# Interface changes in a nanobody against the influenza A nuclear export protein

The starting design was a 125-residue nanobody that sat across helices of the influenza A virus nuclear export protein.

Target: MDSNTITSFQDILQRMSKMQLESSSADLNGMITQFERLKIYRDSLGESVMRMGDLHSLQNRNATWRDELSQKFEEIRWLIAECRNILTRTENSFEQITFLQALQLLLEVESEIRTFSFQLI

Starting design: EVQLLESGGGEVQPGGSLRLSCAASGFTLSSYIMSWYRQAPGKQREWVSTILSTGLTLYAESVKGRFTISRDNAKNTLYLQMSSLRAEDTAVYYCAKMDLRSIGSPDDDSAYDYWGQGTLVTVKP

The predicted pose of the binder on its target:
């Protein structure tokens, strides 16, 4: 599970970067960057769970924690919408497979973050 | 305290080469998304290149094939290798650290929380 998830982010990012060879109507640079931000965020949550003391620190930090979480969900929904938008337009099978797998990854990550956030409330 | 310190700017003839450096302190450079920007006199700051934490690189169309972004993780230093320099490359060059909590593309300068002071590159006419 965990190694599969790590490979999926790197694999998705690498495939998307190959699409950067030509100008695109989709903002692939923006999507690549947001996927990277999401990967870093998800990895930081995993490290926090592995360090048991950090759960208590997260709960005590500051009032902005809930706003940061809400912003992260908005970023995920933006990525989902962009992936769906590309899928409605593309007939290229490499793009179809890549963005379908990206959608699946985004939904799994959204579920993972939501589950973690319930543990902090 | 986060600090970014550019160096390596100077005067160069058209077609020449120059390597810029950005020494980072207060954070691990390879854990973040890092970019080069430039600002020519009388113009807005423009995005040049980005390196992701995974090592993937992105380039503005105007510099693609001529510039190479890289990093040395042991030295915590970002580089921009510039070649085939042209007069329109004359600018102050900045390195910038992306705010991972922000929303924005690499070419959106509001996505960055820390900037260096800049280093001047002048390509003679």
């Amino acid at each position: 599970m965990d190694s599969n998830t790590i490979t999926s982010f790197q694999d998705i990012l690498q495939r998307m970067s190959k699409m950067q060879l030509e100008s695109s109507s989709a903002d692939l640079n923006g999507m690549i960057t947001q996927f990277e931000r999401l990967k870093i965020y998800r990895d930081s949550l995993g490290e926090s769970v592995m360090r048991m003391g950090d759960l208590h620190s997260l709960q005590n930090r500051n009032a902005t924690w809930r706003d940061e979480l809400s912003q992260k969900f908005e970023e995920i929904r933006w990525l989902i919408a962009e992936c769906r938008n590309i899928l409605t337009r593309t007939e290229n099978s490499f793009e179809q497979i890549t963005f379908l797998q990206a959608l699946q990854l985004l939904l799994e990550v959204e579920s993972e973050i939501r589950t973690f956030s319930f543990q902090l409330i | 305290e986060v600090q970014l310190l550019e160096s390596g700017g100077g005067e160069v003839q058209p077609g020449g080469s120059l390597r810029l450096s950005c020494a980072a302190s207060g954070f691990t450079l390879s854990s973040y998304i890092m970019s080069w920007y430039r600002q020519a006199p009388g113009k807005q700051r423009e995005w040049v290149s980005t390196i992701l934490s995974t090592g993937l690189t992105l380039y503005a169309e105007s510099v693609k094939g001529r510039f190479t972004i890289s990093r040395d993780n042991a030295k915590n230093t970002l580089y921009l290798q510039m070649s085939s320099l042209r007069a329109e490359d004359t600018a102050v060059y900045y390195c910038a650290k992306m705010d991972l909590r922000s929303i924005g593309s690499p070419d959106d300068d509001s996505a960055y929380d820390y900037w260096g002071q800049g280093t001047l590159v002048t390509v003679k006419p």

Numbering is sequential along each chain and follows no antibody scheme. The binder's CDR1 and CDR2 loops gathered around target E36, while CDR3 hydrogen-bonded to target R37 and reached toward Q71 and E75.

All structures and the effects of all changes were inferred from computer predictions, with nothing measured. Each design was made from, and compared with, the best one so far, called the working design.

## L58S + S102E

Binder L58 lay against target N29 and I32, and binder S102 hydrogen-bonded to target R37. Changing them to serine and glutamate gave a large predicted loss. No reliable pose emerged, which suggests that any attraction between glutamate and R37 could not offset the disturbed packing or hydrogen bonds.

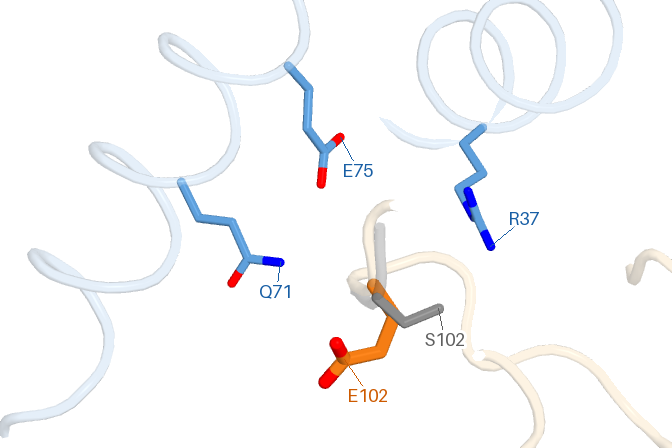
S102E laid onto the earlier pose, with the old side chain gray, the new one orange and target R37, Q71 and E75 blue. Each close-up shows one of several predicted models, with close polar atoms joined by dashes; a bond that most other predictions lack is treated as absent in the text.

## L52H + S102L

Histidine replaced binder L52, which rested on target E36, and leucine replaced S102, a partner of target R37. The predicted loss was large, and the binder's placement became uncertain. Leucine lacks serine's hydroxyl and histidine is more polar than leucine, so either could have been responsible.

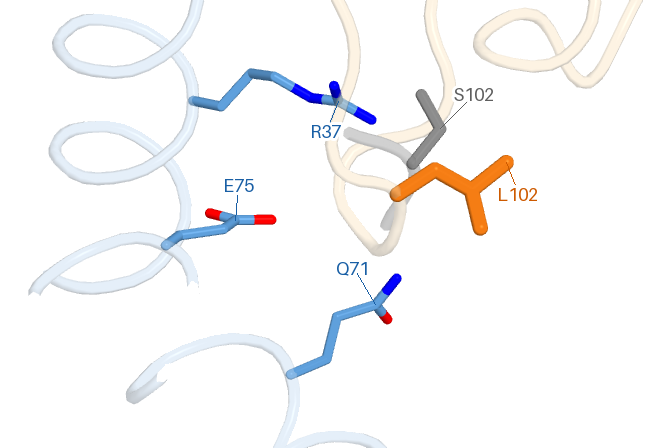
S102L beside target R37, Q71 and E75.

## I33V + L100I

Binder I33, touching target E36, was shortened to valine, and binder L100, touching target I40, became isoleucine. A large predicted loss followed, with no dependable pose. Both side chains stayed hydrophobic, so exact shape probably mattered at one or both sites.

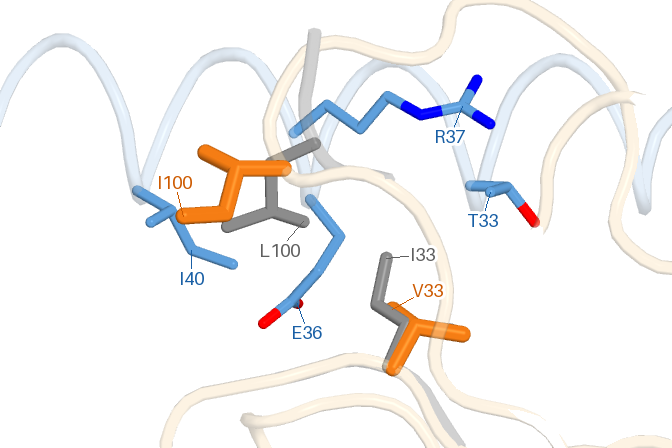
I33V and L100I laid onto the earlier pose, near target T33, E36, R37 and I40.

## L52R + T54R

Arginines replaced binder L52 and T54, which contacted target E36 and K39 respectively. The design showed a large predicted loss and could not be placed with confidence. The long side chains may have crowded the interface, or binder R54 may have been repelled by target K39.

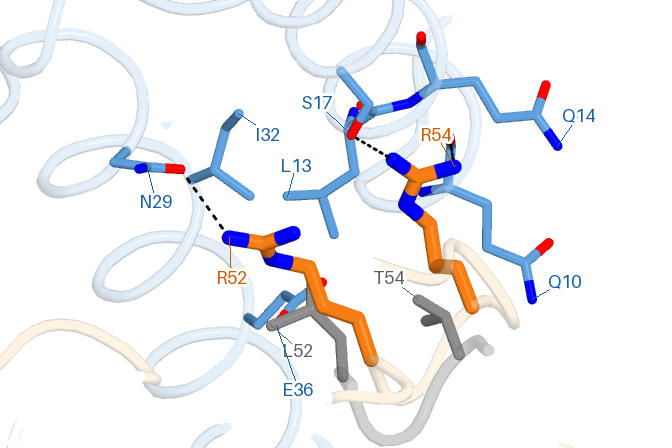
L52R and T54R among target Q10, L13, I32 and E36.

## L56V + L100V

Binder L56 and L100, in hydrophobic contact with target L13 and I40 respectively, both became valine. This brought a large predicted loss. The new contacts were unresolved, but valine is one carbon shorter and may have failed to reach these partners.

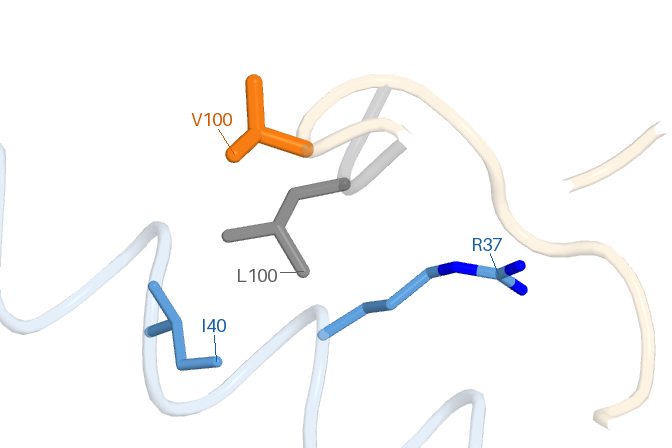
L100V laid onto the earlier pose, near target R37 and I40.

## L52I + I103T

Isoleucine replaced binder L52 beside target E36, and threonine replaced binder I103, which leaned on target Q71 and E75. The result was a large predicted loss without a trustworthy pose. Branching nearer the backbone at 52 or reduced nonpolar surface at 103 could account for it.

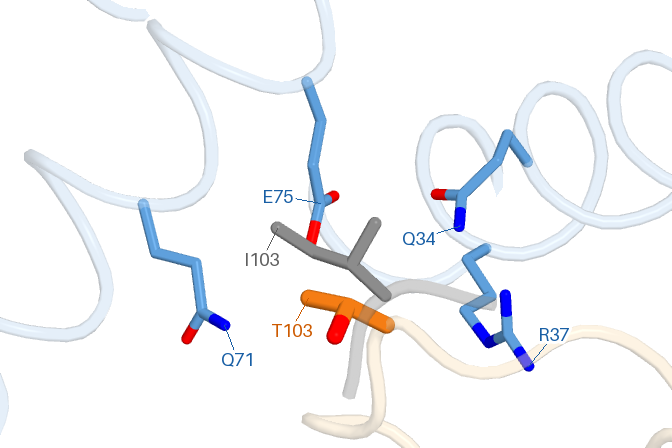
I103T with target Q34, R37, Q71 and E75.

## S53D + L58A

Binder S53, hydrogen-bonded to target E36, became aspartate, while binder L58, against target N29 and I32, became alanine. Together they produced a large predicted loss and left the pose in doubt. Aspartate may have repelled E36, and alanine probably gave up most of leucine's packing.

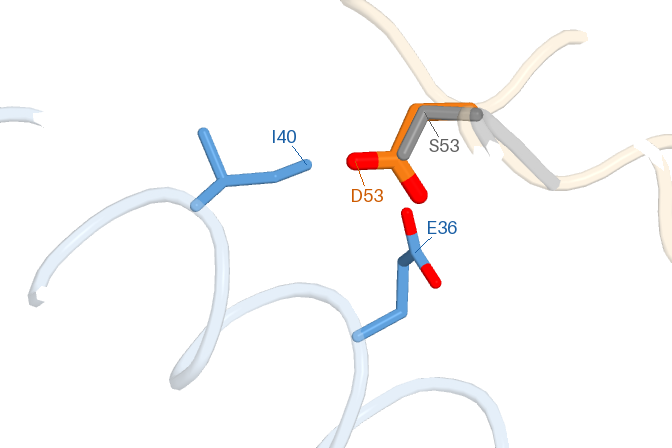
S53D laid onto the earlier pose, near target E36 and I40.

## L52Y + L58F

Aromatic rings replaced binder L52, on target E36, and binder L58, on target N29 and I32. A large loss was predicted, and no convincing arrangement was found. The rigid rings may have been too bulky for spaces that accommodated leucine.

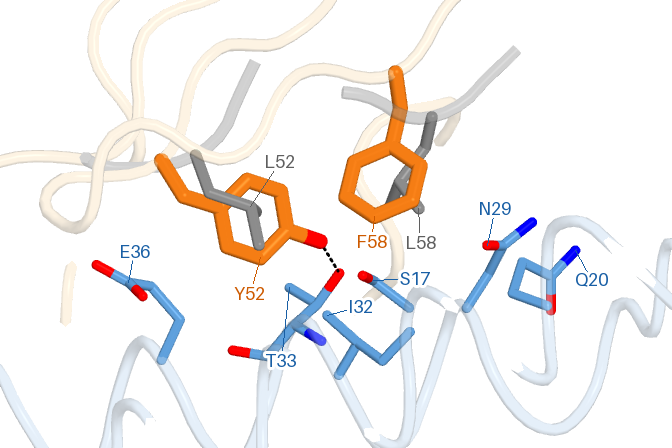
L52Y and L58F near target S17, N29, I32 and E36.

## M98Y + R101Y

Binder M98 lay across target T33 and R37, and binder R101 shared a backbone hydrogen bond with target Q71. Tyrosine at both positions led to a large predicted loss. The pose was unreliable, though a ring might fit less easily beside R37 than flexible methionine, and a positive charge had also been removed.

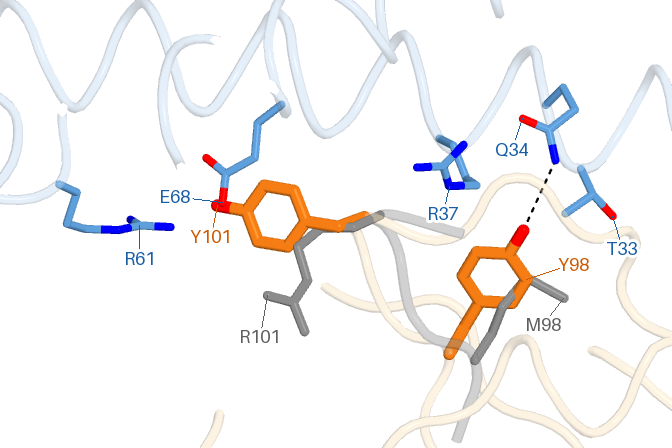
M98Y and R101Y with target T33, R37, R61 and E68.

## L58M + L100V

Methionine took the place of binder L58 at target N29 and I32, and valine that of binder L100 at target I40. The predicted loss was large, with no settled placement. Both designs containing L100V had now fared poorly, which cast suspicion on it without isolating it.

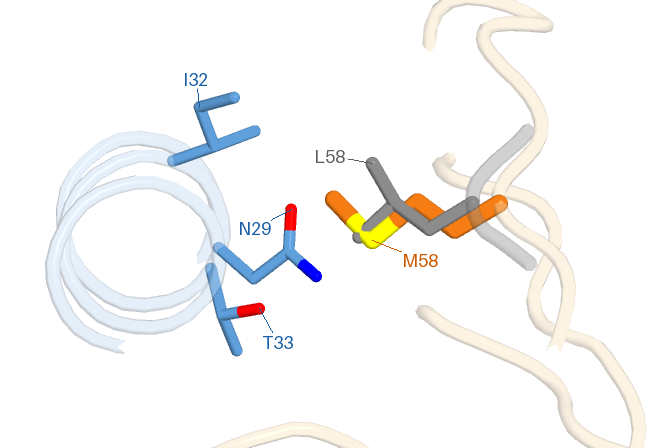
L58M beside target N29, I32 and T33.

## M98I + S105N

Binder M98, against target T33 and R37, became isoleucine, and binder S105, hydrogen-bonded to target D27, became asparagine. The pair incurred a large predicted loss, and contacts could not be assigned. Branching at 98 or a longer polar group at 105 may have displaced CDR3.

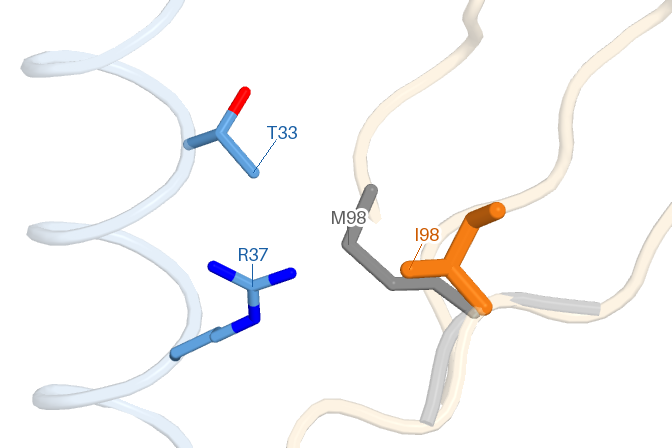
M98I laid onto the earlier pose, near target T33 and R37.

## S53R + S102T

Binder S53 and S102 hydrogen-bonded to target E36 and R37 respectively. Exchanging them for arginine and threonine caused a large predicted loss, so the starting sequence remained the working design. No pose was well supported. Arginine complements E36 in charge and threonine keeps a hydroxyl, so added bulk was a plausible cause.

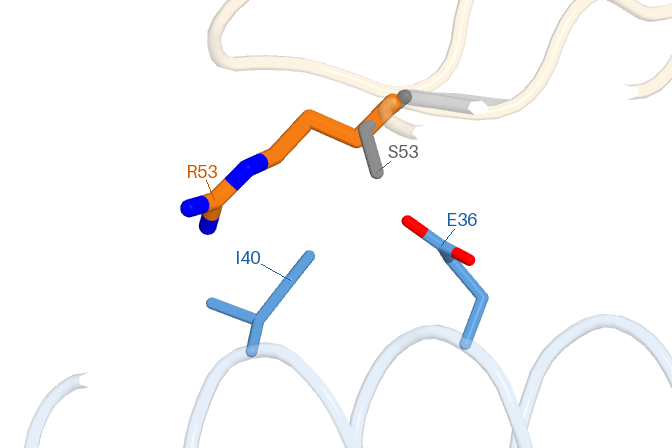
S53R near target E36 and I40.

## D99N + I103W

Binder D99, which only grazed target R37, became asparagine, and binder I103, on target Q71 and E75, became tryptophan. This yielded a predicted gain, and both changes entered the working design.

Binder W103 lay against target E74, E75 and W78, while binder N99 still made little contact with R37. The broad indole ring probably helped by covering more of the helix and reaching an aromatic partner, although removing the charge at 99 may also have contributed.

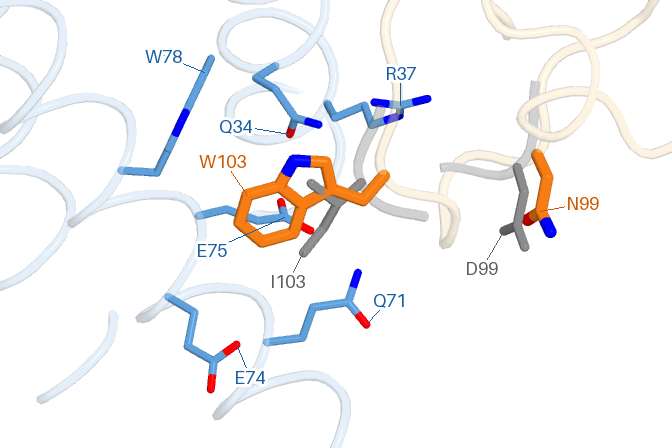
D99N and I103W with target R37, Q71, E74, E75 and W78.

## S31K + P106L

Lysine replaced binder S31, which only brushed target I40, and leucine replaced binder P106, which rested on target N29 and T33. The predicted gain was large, and both changes were carried forward.

Binder K31 formed a salt bridge with target E47. Binder L106 kept the contact with target N29 and added a backbone hydrogen bond to T33. Elsewhere, binder S53 met target I40, binder R101 met target E68, and binder N99 gained a backbone hydrogen bond to target R37. Lysine's reach and charge likely suited E47, while removing proline freed a backbone NH and may have let CDR3 settle. Their contributions were not separated.

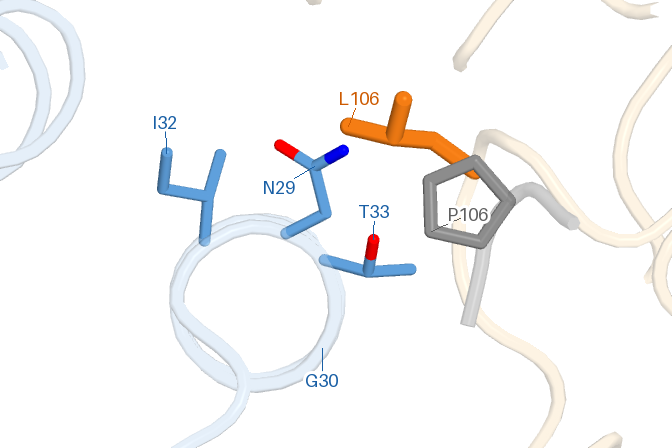
P106L beside target N29, G30, I32 and T33.

## W103I + L106P

In the working design, binder W103 touched target Q34, E74, E75 and W78, and binder L106 engaged target N29 and T33. Restoring the original isoleucine and proline resulted in a large predicted loss.

Binder I103 retained only target E75, and binder P106 only target N29. Although binder L58 regained contact with N29, hydrogen bonds disappeared from binder S105 to the target backbone at N29 and G30, and from binder D107 to N29. Binder K31 and N99 were still present, so W103, L106 or both appeared important, perhaps by positioning the surrounding loop.

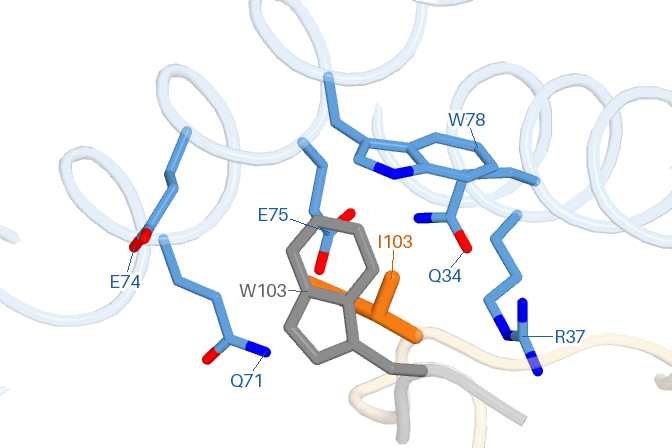
W103I with target Q34, E74, E75 and W78.

## L100D + S102W

Aspartate replaced binder L100 against target I40, and tryptophan replaced binder S102, hydrogen-bonded to target R37. A large predicted loss left the working design unchanged. The binder had no credible pose, possibly because a charge faced hydrophobic I40 or the ring crowded R37.

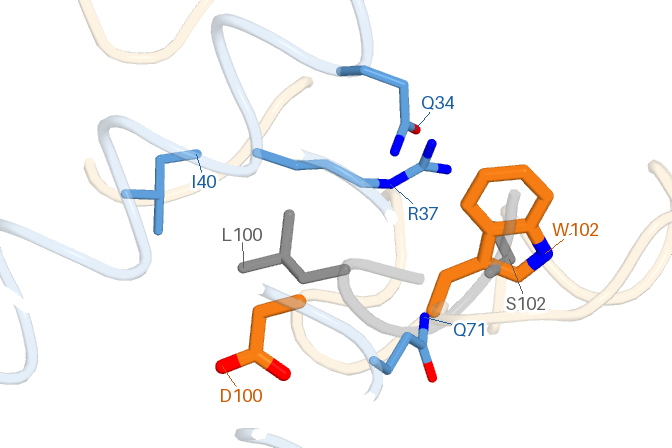
L100D and S102W laid onto the earlier pose, near target Q34, R37, I40 and Q71.

## S31K + D99N + I103W + P106L

The best design combined these four changes. It showed a large predicted gain over the start, and its interface was modelled with moderate confidence.

Final design: EVQLLESGGGEVQPGGSLRLSCAASGFTLSKYIMSWYRQAPGKQREWVSTILSTGLTLYAESVKGRFTISRDNAKNTLYLQMSSLRAEDTAVYYCAKMNLRSWGSLDDDSAYDYWGQGTLVTVKP

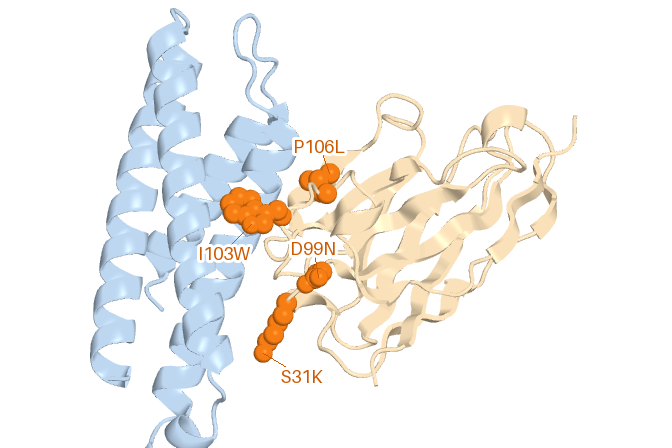
The final complex, with the target pale blue, the binder pale orange and the changed side chains as orange spheres.

## What the predictions favored

The modelled interface centered on target E36, R37 and I40. The predictions favored keeping small hydrogen-bonding residues here, with binder S53 at E36 and binder S102 and G104 at R37. Around them, they favored the binder's existing nonpolar side chains: I33, L52, L56, L58, M98 and L100.

The predicted gains accompanied contacts beyond this center. The favored binder had a long positive side chain at 31 for target E47, a large aromatic at 103 for target E74, E75 and W78, and leucine in place of proline at 106 by target N29 and T33. It also carried neutral N99, with polar S105 and D107 hydrogen-bonding to target N29.

The predictions argued against adding bulk or charge at binder 53 and 102, and against shortening, rebranching, enlarging or charging the interface leucines. Because every change was tested alongside another, these preferences are less certain for single positions than for the pairs tried.